# Tuning a minibinder against a DUF985 protein

The target is a bacterial DUF985 domain-containing protein: MFYIYANSIREDPKVTFESLIARYGLLPHPEGGWYREIHRSSRSLGLLPGYPGERVAMTAIYFLLAKEDFSAFHRVRSEETWIHLAGAPLELVLLEDSPRLLRLTQAGDDGEPFMVVPPGVLQAARSLGDFTMATCLVAPGFDFADFTIPSRSELLAAYPRFTEVVRRFTR

The starting binder has 72 residues: DIIDELFDRIERRLELYPKYSGKKKISDELIEFHYKYFMSFMKKNDPKGEYSEEELKEEFKEFIKEFKKKHQ

Folding the sequences together gives this model.
């Protein structure tokens, strides 16, 4: 009896980039990938040192990145945590003095399933396969006033020894 | 012109929505997110105040109107 239903389940469509967009109601992000805010704390932390306004305790999004796209170099004033949810490993590139290439992977693989990007550190990302889905948490919560995307020319000037990675992760 | 370049970038992202979401029209949520992005970007990249906040709001509204006309 369950074998008949198992055969039907066996024929279910494979998880695809398009199916994840539809299932989780993802929206195209202006700077690359697809997102949806899944949580915004109701608790305000008030005005914190170094912030231009009040922030909530935490925000979280789903983030989906296809093979053909990338998340361009950007920085956020708050810490940002990446947690692998589905799909291929994701290459997370942190740009401090030099680029650091990190692998966000499912648990048990050769990368890490959980990574924290420090406040203000330039970060970029690409999927190492057909797609990667992650959750990204920002604490104190995300606000566009905290979000900066340096231009390609600005980054080339700041990182003249690393032009290949800069060009790859800018638009 | 920086505003034209930004609108080209936004248009290319908004065009992906009907292609991959199974929806034919962009949602109010998507419009609002890109609006906040646009306003934040222009605040940082128009320090001389060449555009008032009201003018930027009207520019974005007109862009969305034209986007819907062209793509929907």
């Amino acid at each position: 009896m369950f074998y008949i239903y198992a055969n039907s389940i066996r024929e279910d469509p494979k998880v695809t980039f398009e199916s994840l967009i539809a299932r989780y109601g993802l929206l195209p992000h202006p700077e690359g990938g697809w997102y949806r805010e899944i949580h915004r704390s109701s608790r305000s932390l008030g005005l914190l040192p170094g912030y231009p306004g009040e922030r909530v305790a935490m925000t979280a999004i789903y983030f989906l990145l296809a093979k053909e796209d990338f998340s361009a170099f950007h920085r956020v004033r708050s810490e940002e945590t990446w947690i692998h949810l589905a799909g291929a490993p994701l290459e997370l590139v942190l740009l401090e003095d030099s680029p650091r290439l990190l692998r966000l992977t499912q648990a048990g693989d050769d990368g890490e399933p959980f990574m924290v990007v420090p406040p203000g550190v330039l970060q970029a990302a690409r999927s190492l396969g057909d797609f990667t889905m992650a959750t990204c948490l920002v604490a104190p919560g995300f606000d566009f006033a905290d979000f900066t995307i340096p231009s390609r020319s600005e980054l080339l000037a700041a990182y003249p020894r690393f032009t290949e990675v800069v060009r790859r992760f800018t638009r | 012109d920086i505003i034209d370049e930004l609108f080209d970038r936004i248009e290319r992202r908004l065009e992906l929505y009907p292609k991959y979401s199974g929806k034919k029209k962009i949602s109010d949520e998507l419009i609002e997110f890109h609006y906040k992005y646009f306003m934040s970007f222009m605040k940082k990249n128009d320090p001389k105040g060449e555009y008032s906040e009201e003018e930027l709001k009207e520019e974005f509204k007109e862009f969305i109107k034209e986007f819907k006309k062209k793509h929907q």

The site includes the target's Leu27 to Tyr35 stretch, a helical patch around Phe17 and Ile21, and a segment from Phe142 to Glu154. Two binder helices lie against it. Nothing here has been made or tested; structures and binding effects alike are predictions. Each step mutates the working design, meaning the best binder so far.

## 1. L16F, L30I and F33S

Binder Leu16 touches target Trp34, Leu30 meets target Leu27 and Pro28, and Phe33 sits against target His29, Pro30, Tyr35 and Phe144. Is the predicted result a gain, a loss or a wash?

A large loss, with no reliable pose to inspect. Losing the Phe33 ring may leave a hydrophobic gap, though the mutations cannot be judged separately.

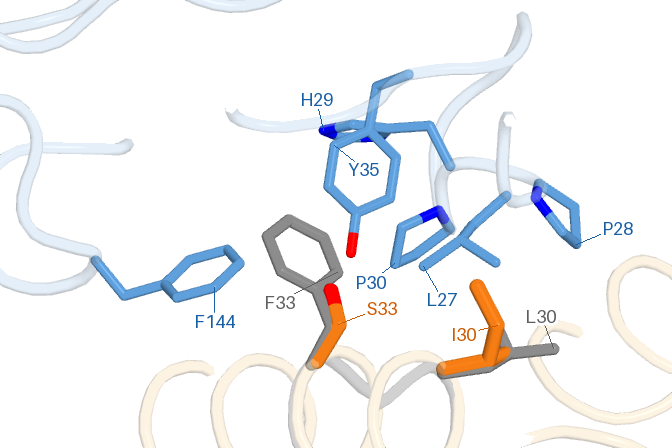
F33S and L30I, overlaid on the earlier pose near target Pro28, Tyr35 and Phe144, with old side chains gray, new ones orange and target residues blue. The close-ups each come from a single predicted structure, whose polar contacts are dashed; a bond that most other predictions lack is treated as absent in the text.

## 2. S40N, K44Q and P47K

Binder Ser40 and Lys44 hydrogen-bond to the target backbone at Phe144 and Phe147, respectively; Pro47 has no lasting contact. Is the binder predicted to bind better?

Yes, better, and all three mutations stay. Asn40 bonds to both backbone sites, Gln44 keeps its bond and touches target Thr148, and Lys47 forms a salt bridge with target Glu154. This wider polar network probably helps.

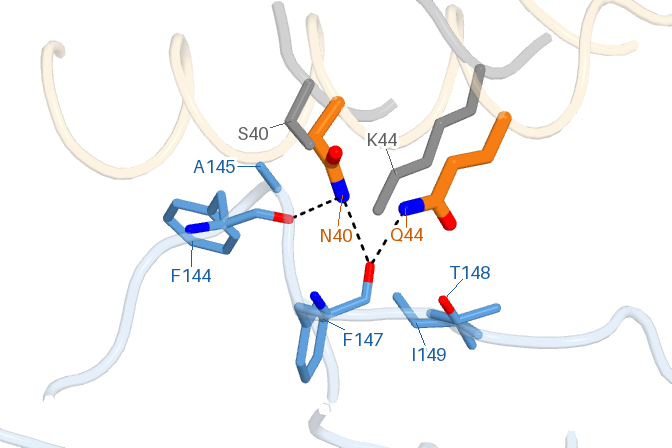
K44Q and S40N beside target Phe144, Phe147 and Thr148.

## 3. R9P and R13L

Binder Arg9 pairs with target Glu31. Arg13 pairs with target Asp69 and hydrogen-bonds to the target backbone at His29 and Gly33. How does modelled binding shift, if at all?

It shifts downward. Pro9 loses contact, and Leu13 touches only target Pro28. Neither can replace arginine's charge or hydrogen bonds, and proline may also strain the first helix.

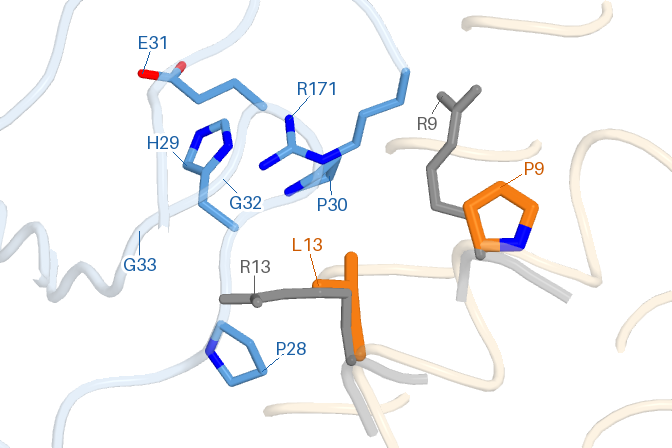
R13L and R9P near target Pro28, His29, Glu31 and Gly33.

## 4. S21T, H34Y and N45H

Binder Ser21 has no regular partner, His34 rests on target Pro30, and Asn45 grazes target Ile149 and Glu154. Where does the prediction fall: stronger binder, weaker binder or no change?

Stronger binder, and this becomes the working design. Tyr34 and His45 hydrogen-bond to the target backbone at Pro28 and Ile149, respectively, while Thr21 brushes target Ile21 and Trp34. Both rings also lie against target prolines, a favorable pairing that may contribute.

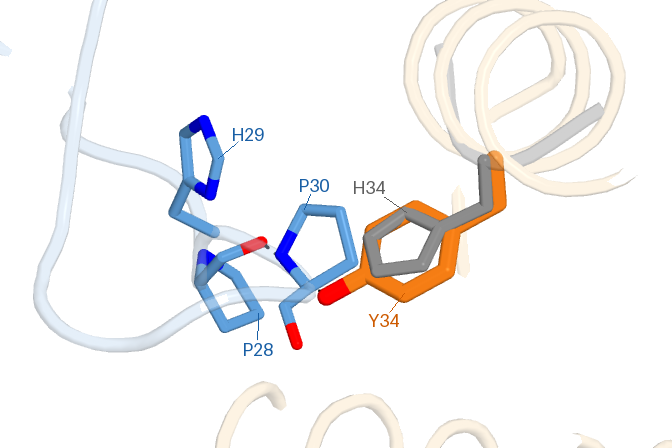
H34Y beside target Pro28, His29 and Pro30.

## 5. D1S, Y34H and N40Q

Binder Asp1 is off the interface, Tyr34 bonds to target Pro28, and Asn40 bonds to target Phe144 and Phe147. Should we expect a gain, a loss or a wash?

A predicted wash, so the working design stands. Ser1 stays unengaged, Gln40 keeps the backbone bonds, and His34 touches only target Pro30. The tyrosine's hydrogen bond therefore seems dispensable here.

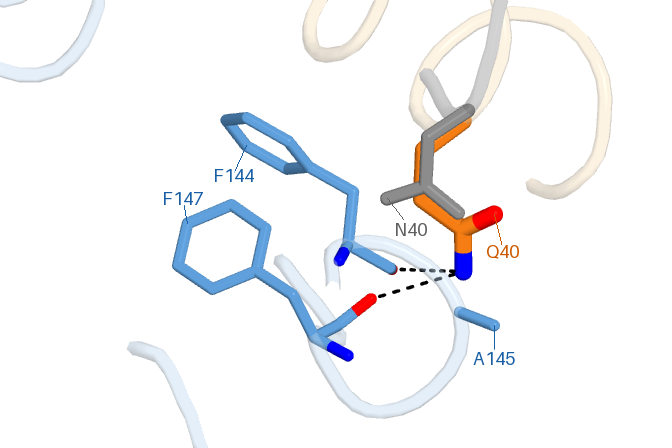
N40Q beside target Phe144, Ala145 and Phe147.

## 6. R13Y, L16M and Y34M

Binder Arg13 engages target His29, Gly33 and Asp69, Leu16 touches target Trp34, and Tyr34 covers target Pro28 and Pro30. Does computed binding improve?

No, it is far worse. Tyr13 bonds to target Arg171 but loses arginine's polar links. Met16 keeps its contact, while Met34 reaches only target Pro30. Losing the arginine network is a plausible cause.

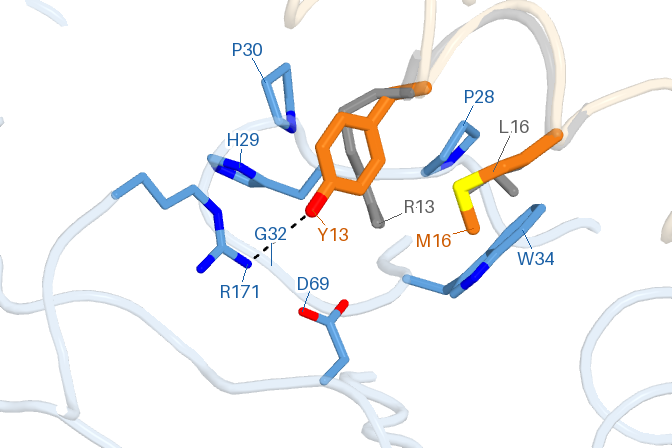
R13Y and L16M near target His29, Trp34, Asp69 and Arg171.

## 7. E29D, Y34W and Q44V

Binder Glu29 skims target Leu27, Tyr34 bonds to target Pro28, and Gln44 bonds to the target backbone at Phe147 and Ile149. Which way, if any, does predicted binding move?

Sharply downward. Trp34 preserves the backbone bond, but Asp29 and Val44 have no lasting contacts. Valine cannot replace glutamine's hydrogen bonds, and tryptophan's bulk may disturb its neighbors.

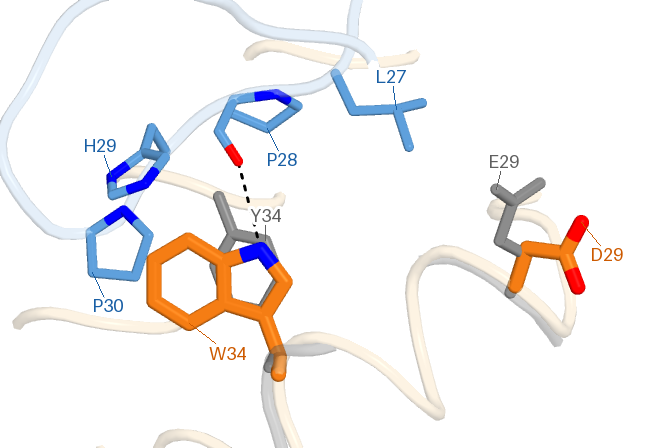
Y34W and E29D along target Leu27 to Pro30.

## 8. F33W and K47Y

Binder Phe33 nestles among target His29, Pro30, Tyr35 and Phe144, and Lys47 pairs with target Glu154. Is the modelled binder stronger, weaker or unchanged?

Weaker. Trp33 gains a hydrogen bond to target Tyr35 but leaves target His29, and Tyr47 trades the salt bridge for a hydrogen bond. Either the larger ring or the lost charge could be responsible.

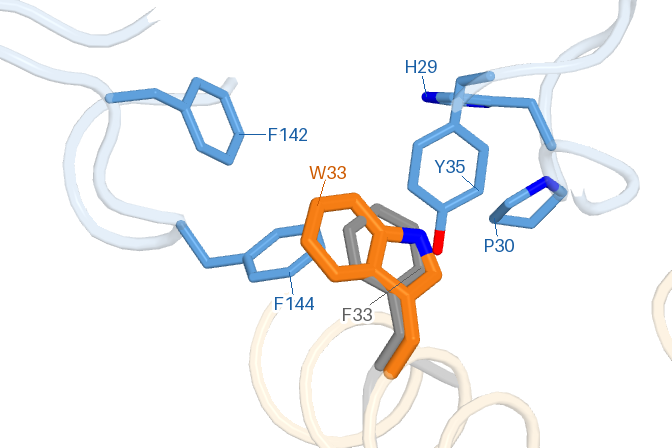
F33W among target His29, Pro30, Tyr35 and Phe144.

## 9. R9E and Y20L

Binder Arg9 now leans on target Arg171, while Tyr20 spans target Phe17, Glu18, Ile21 and Trp34. A quick check on the prediction: gain, loss or wash?

A loss. Glu9 disengages, Leu20 reaches only target Ile21 and Trp34, and binder Tyr37 lets go of target Glu31. Leucine may cover too little surface, and Glu9 may repel that target glutamate.

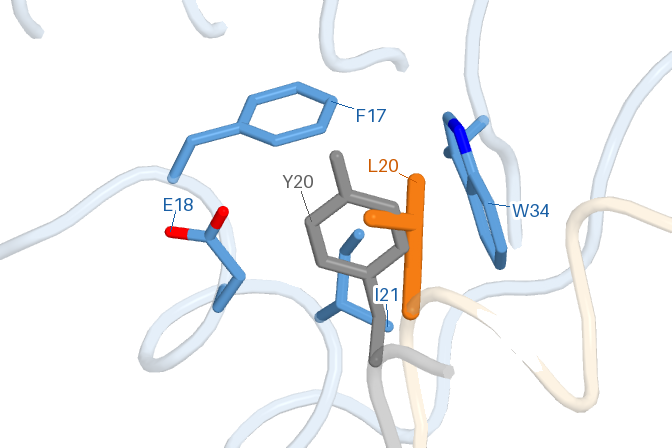
Y20L against target Phe17, Glu18, Ile21 and Trp34.

## 10. R13L, N40D and F41L

Binder Arg13 holds target Asp69 and nearby backbone, Asn40 bonds to target Phe144 and Phe147, and Phe41 touches target Ile149. Is this variant expected to bind better?

No, much worse. Leu13 touches only target Pro30, Asp40 loses the backbone bonds, and Leu41 just grazes target Phe147. Removing Arg13 is again suspect, as is placing a negative charge near backbone carbonyls.

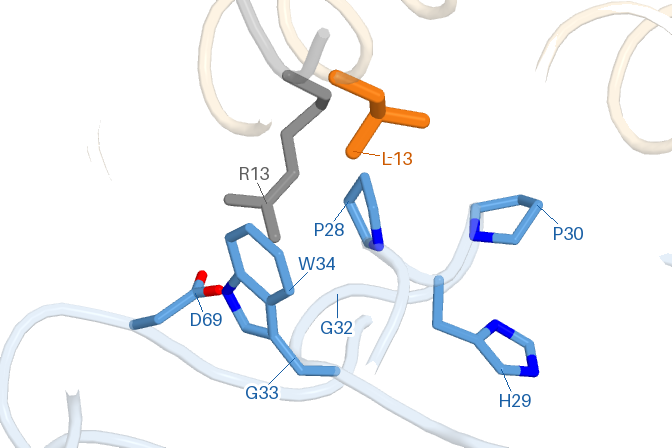
R13L near target His29, Pro30, Gly33 and Asp69.

## 11. Y34R and N40H

Binder Tyr34 lies over target Pro28 and Pro30, and Asn40 links target Phe144 and Phe147. How does computed binding respond?

It drops steeply. Arg34 and His40 both keep the backbone bonds, and only a little packing on target Leu27 and Pro28 disappears. The contacts do not explain so large a fall.

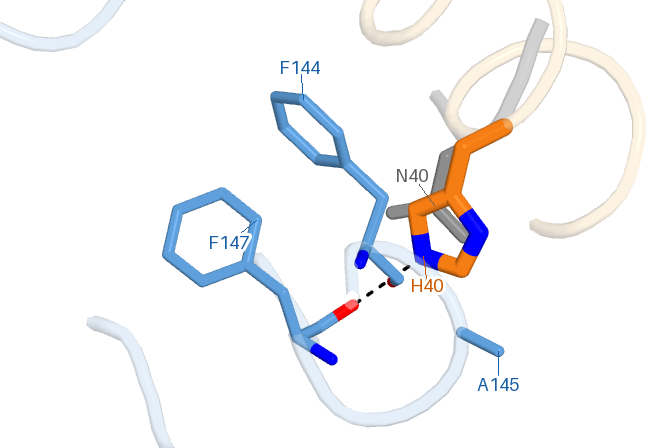
N40H beside target Phe144, Ala145 and Phe147.

## 12. D4E, F33Y and H45N

Binder Asp4 lacks a partner, Phe33 sits by target His29 and Tyr35, and His45 meets target Ile149, Pro150 and Ser151. Which prediction fits: stronger, weaker or no change?

Essentially no change, so nothing is kept. Glu4 stays unengaged, Tyr33 adds a hydrogen bond to target His29, and Asn45 merely brushes target Ile149. A gain and a loss may be cancelling.

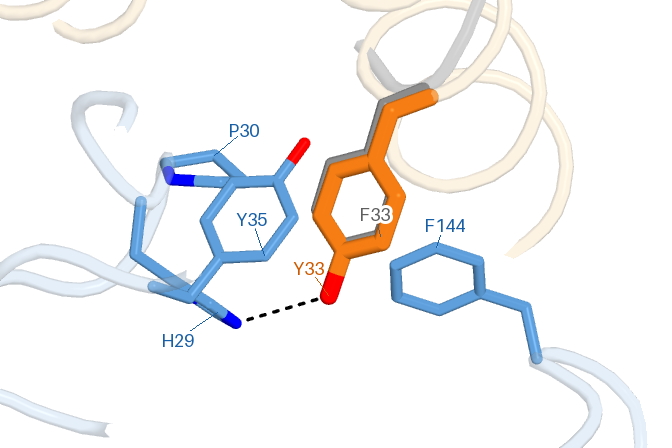
F33Y among target His29, Pro30, Tyr35 and Phe144.

## 13. Y17I, Y34V and Y37L

Binder Tyr17 and Tyr34 together cover target Leu27, Pro28 and Pro30. Tyr37 bonds to target Glu31 and touches target Pro30, Phe144, Phe147 and Ile149. Is it a computed gain, loss or wash?

A heavy loss. Ile17 keeps only target Pro28, Val34 scarcely reaches target Pro30, and Leu37 loses target Glu31 and Ile149. The smaller side chains probably leave the interface underfilled.

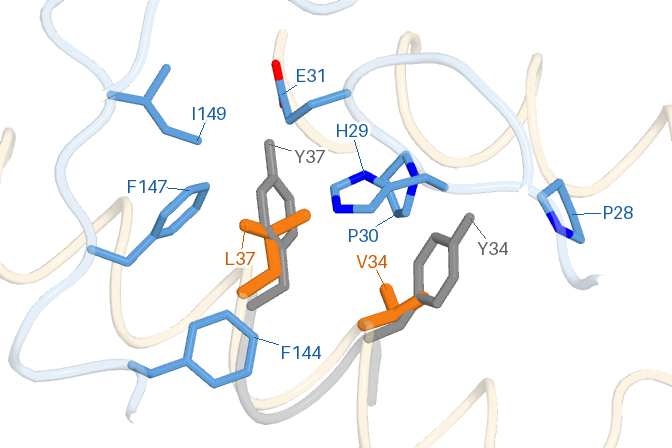
Y37L and Y34V near target Pro30, Glu31, Phe144 and Ile149.

## 14. L16M, K36F and N40L

Binder Leu16 touches target Trp34, Lys36 lies along target Phe144, and Asn40 bonds to the adjacent target backbone. Is predicted binding any better?

No, about the same, and the working design stands. Met16 and Phe36 keep their partners, while Leu40 rests against target Phe144 and Phe147. Hydrophobic contact may offset the lost hydrogen bonds.

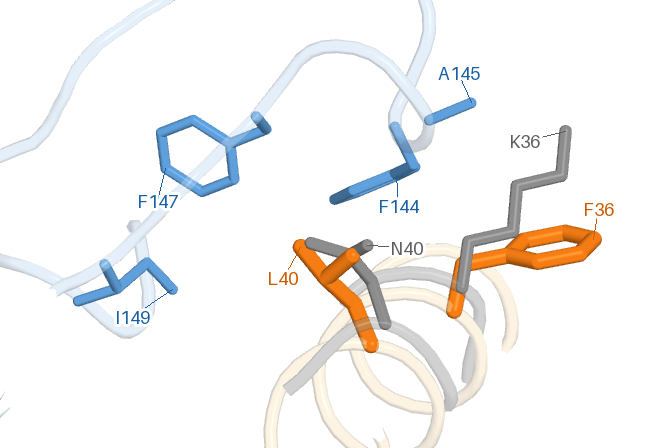
N40L and K36F near target Phe144 and Phe147.

## 15. S27P and F33Y

Binder Ser27 sits in a loop without a regular partner, and Phe33 contacts target His29, Pro30, Tyr35 and Phe144. Does modelled binding shift, and which way?

It shifts upward, and both mutations stay. Tyr33 keeps that packing and bonds to target His29, while Pro27 grazes target Leu27 and may stiffen the binder's loop. F33Y also appears in the neutral step 12, so neither mutation earns sole credit.

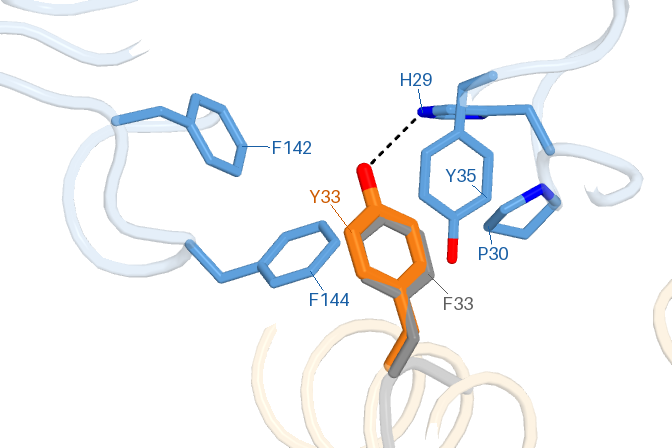
F33Y beside target His29, Tyr35, Phe142 and Phe144.

## What this target wants

The best design combines steps 2, 4 and 15 and is predicted to bind far better than the start: DIIDELFDRIERRLELYPKYTGKKKIPDELIEYYYKYFMNFMKQHDKKGEYSEEELKEEFKEFIKEFKKKHQ

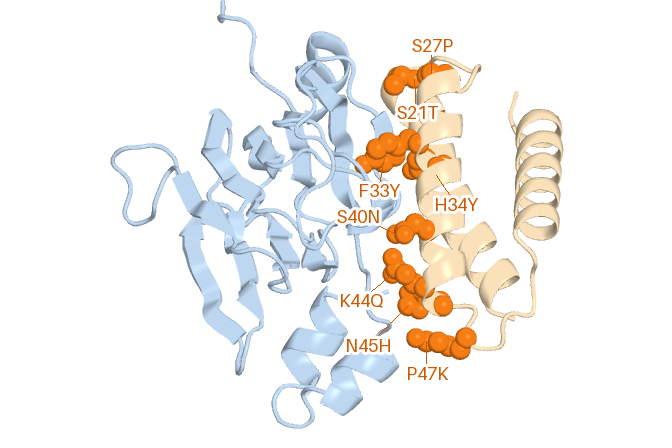
The final complex, with the target pale blue, the binder pale orange and side chains that differ from the start as orange spheres.

Because mutations come in groups, preferences at single positions are inferences. On the binder's first helix, the predictions favor Arg13, which ties target Asp69 to nearby backbone, and broad rings at Tyr17 and Tyr20. On the second, they favor tyrosine or phenylalanine at 33, tyrosine or histidine at 34, and Tyr37, all gathered around target Pro30.

Farther along the binder, they favor Gln44 and perhaps His45 for backbone hydrogen bonds, and Lys47 opposite target Glu154. Binder position 40 appears to accept asparagine, glutamine or leucine, whereas variants with aspartate or histidine there fare badly.

The predictions argue against replacing binder Arg13, shrinking the interface tyrosines or the ring at 33, putting tryptophan at 33 or 34, and giving up the polar reach of position 44.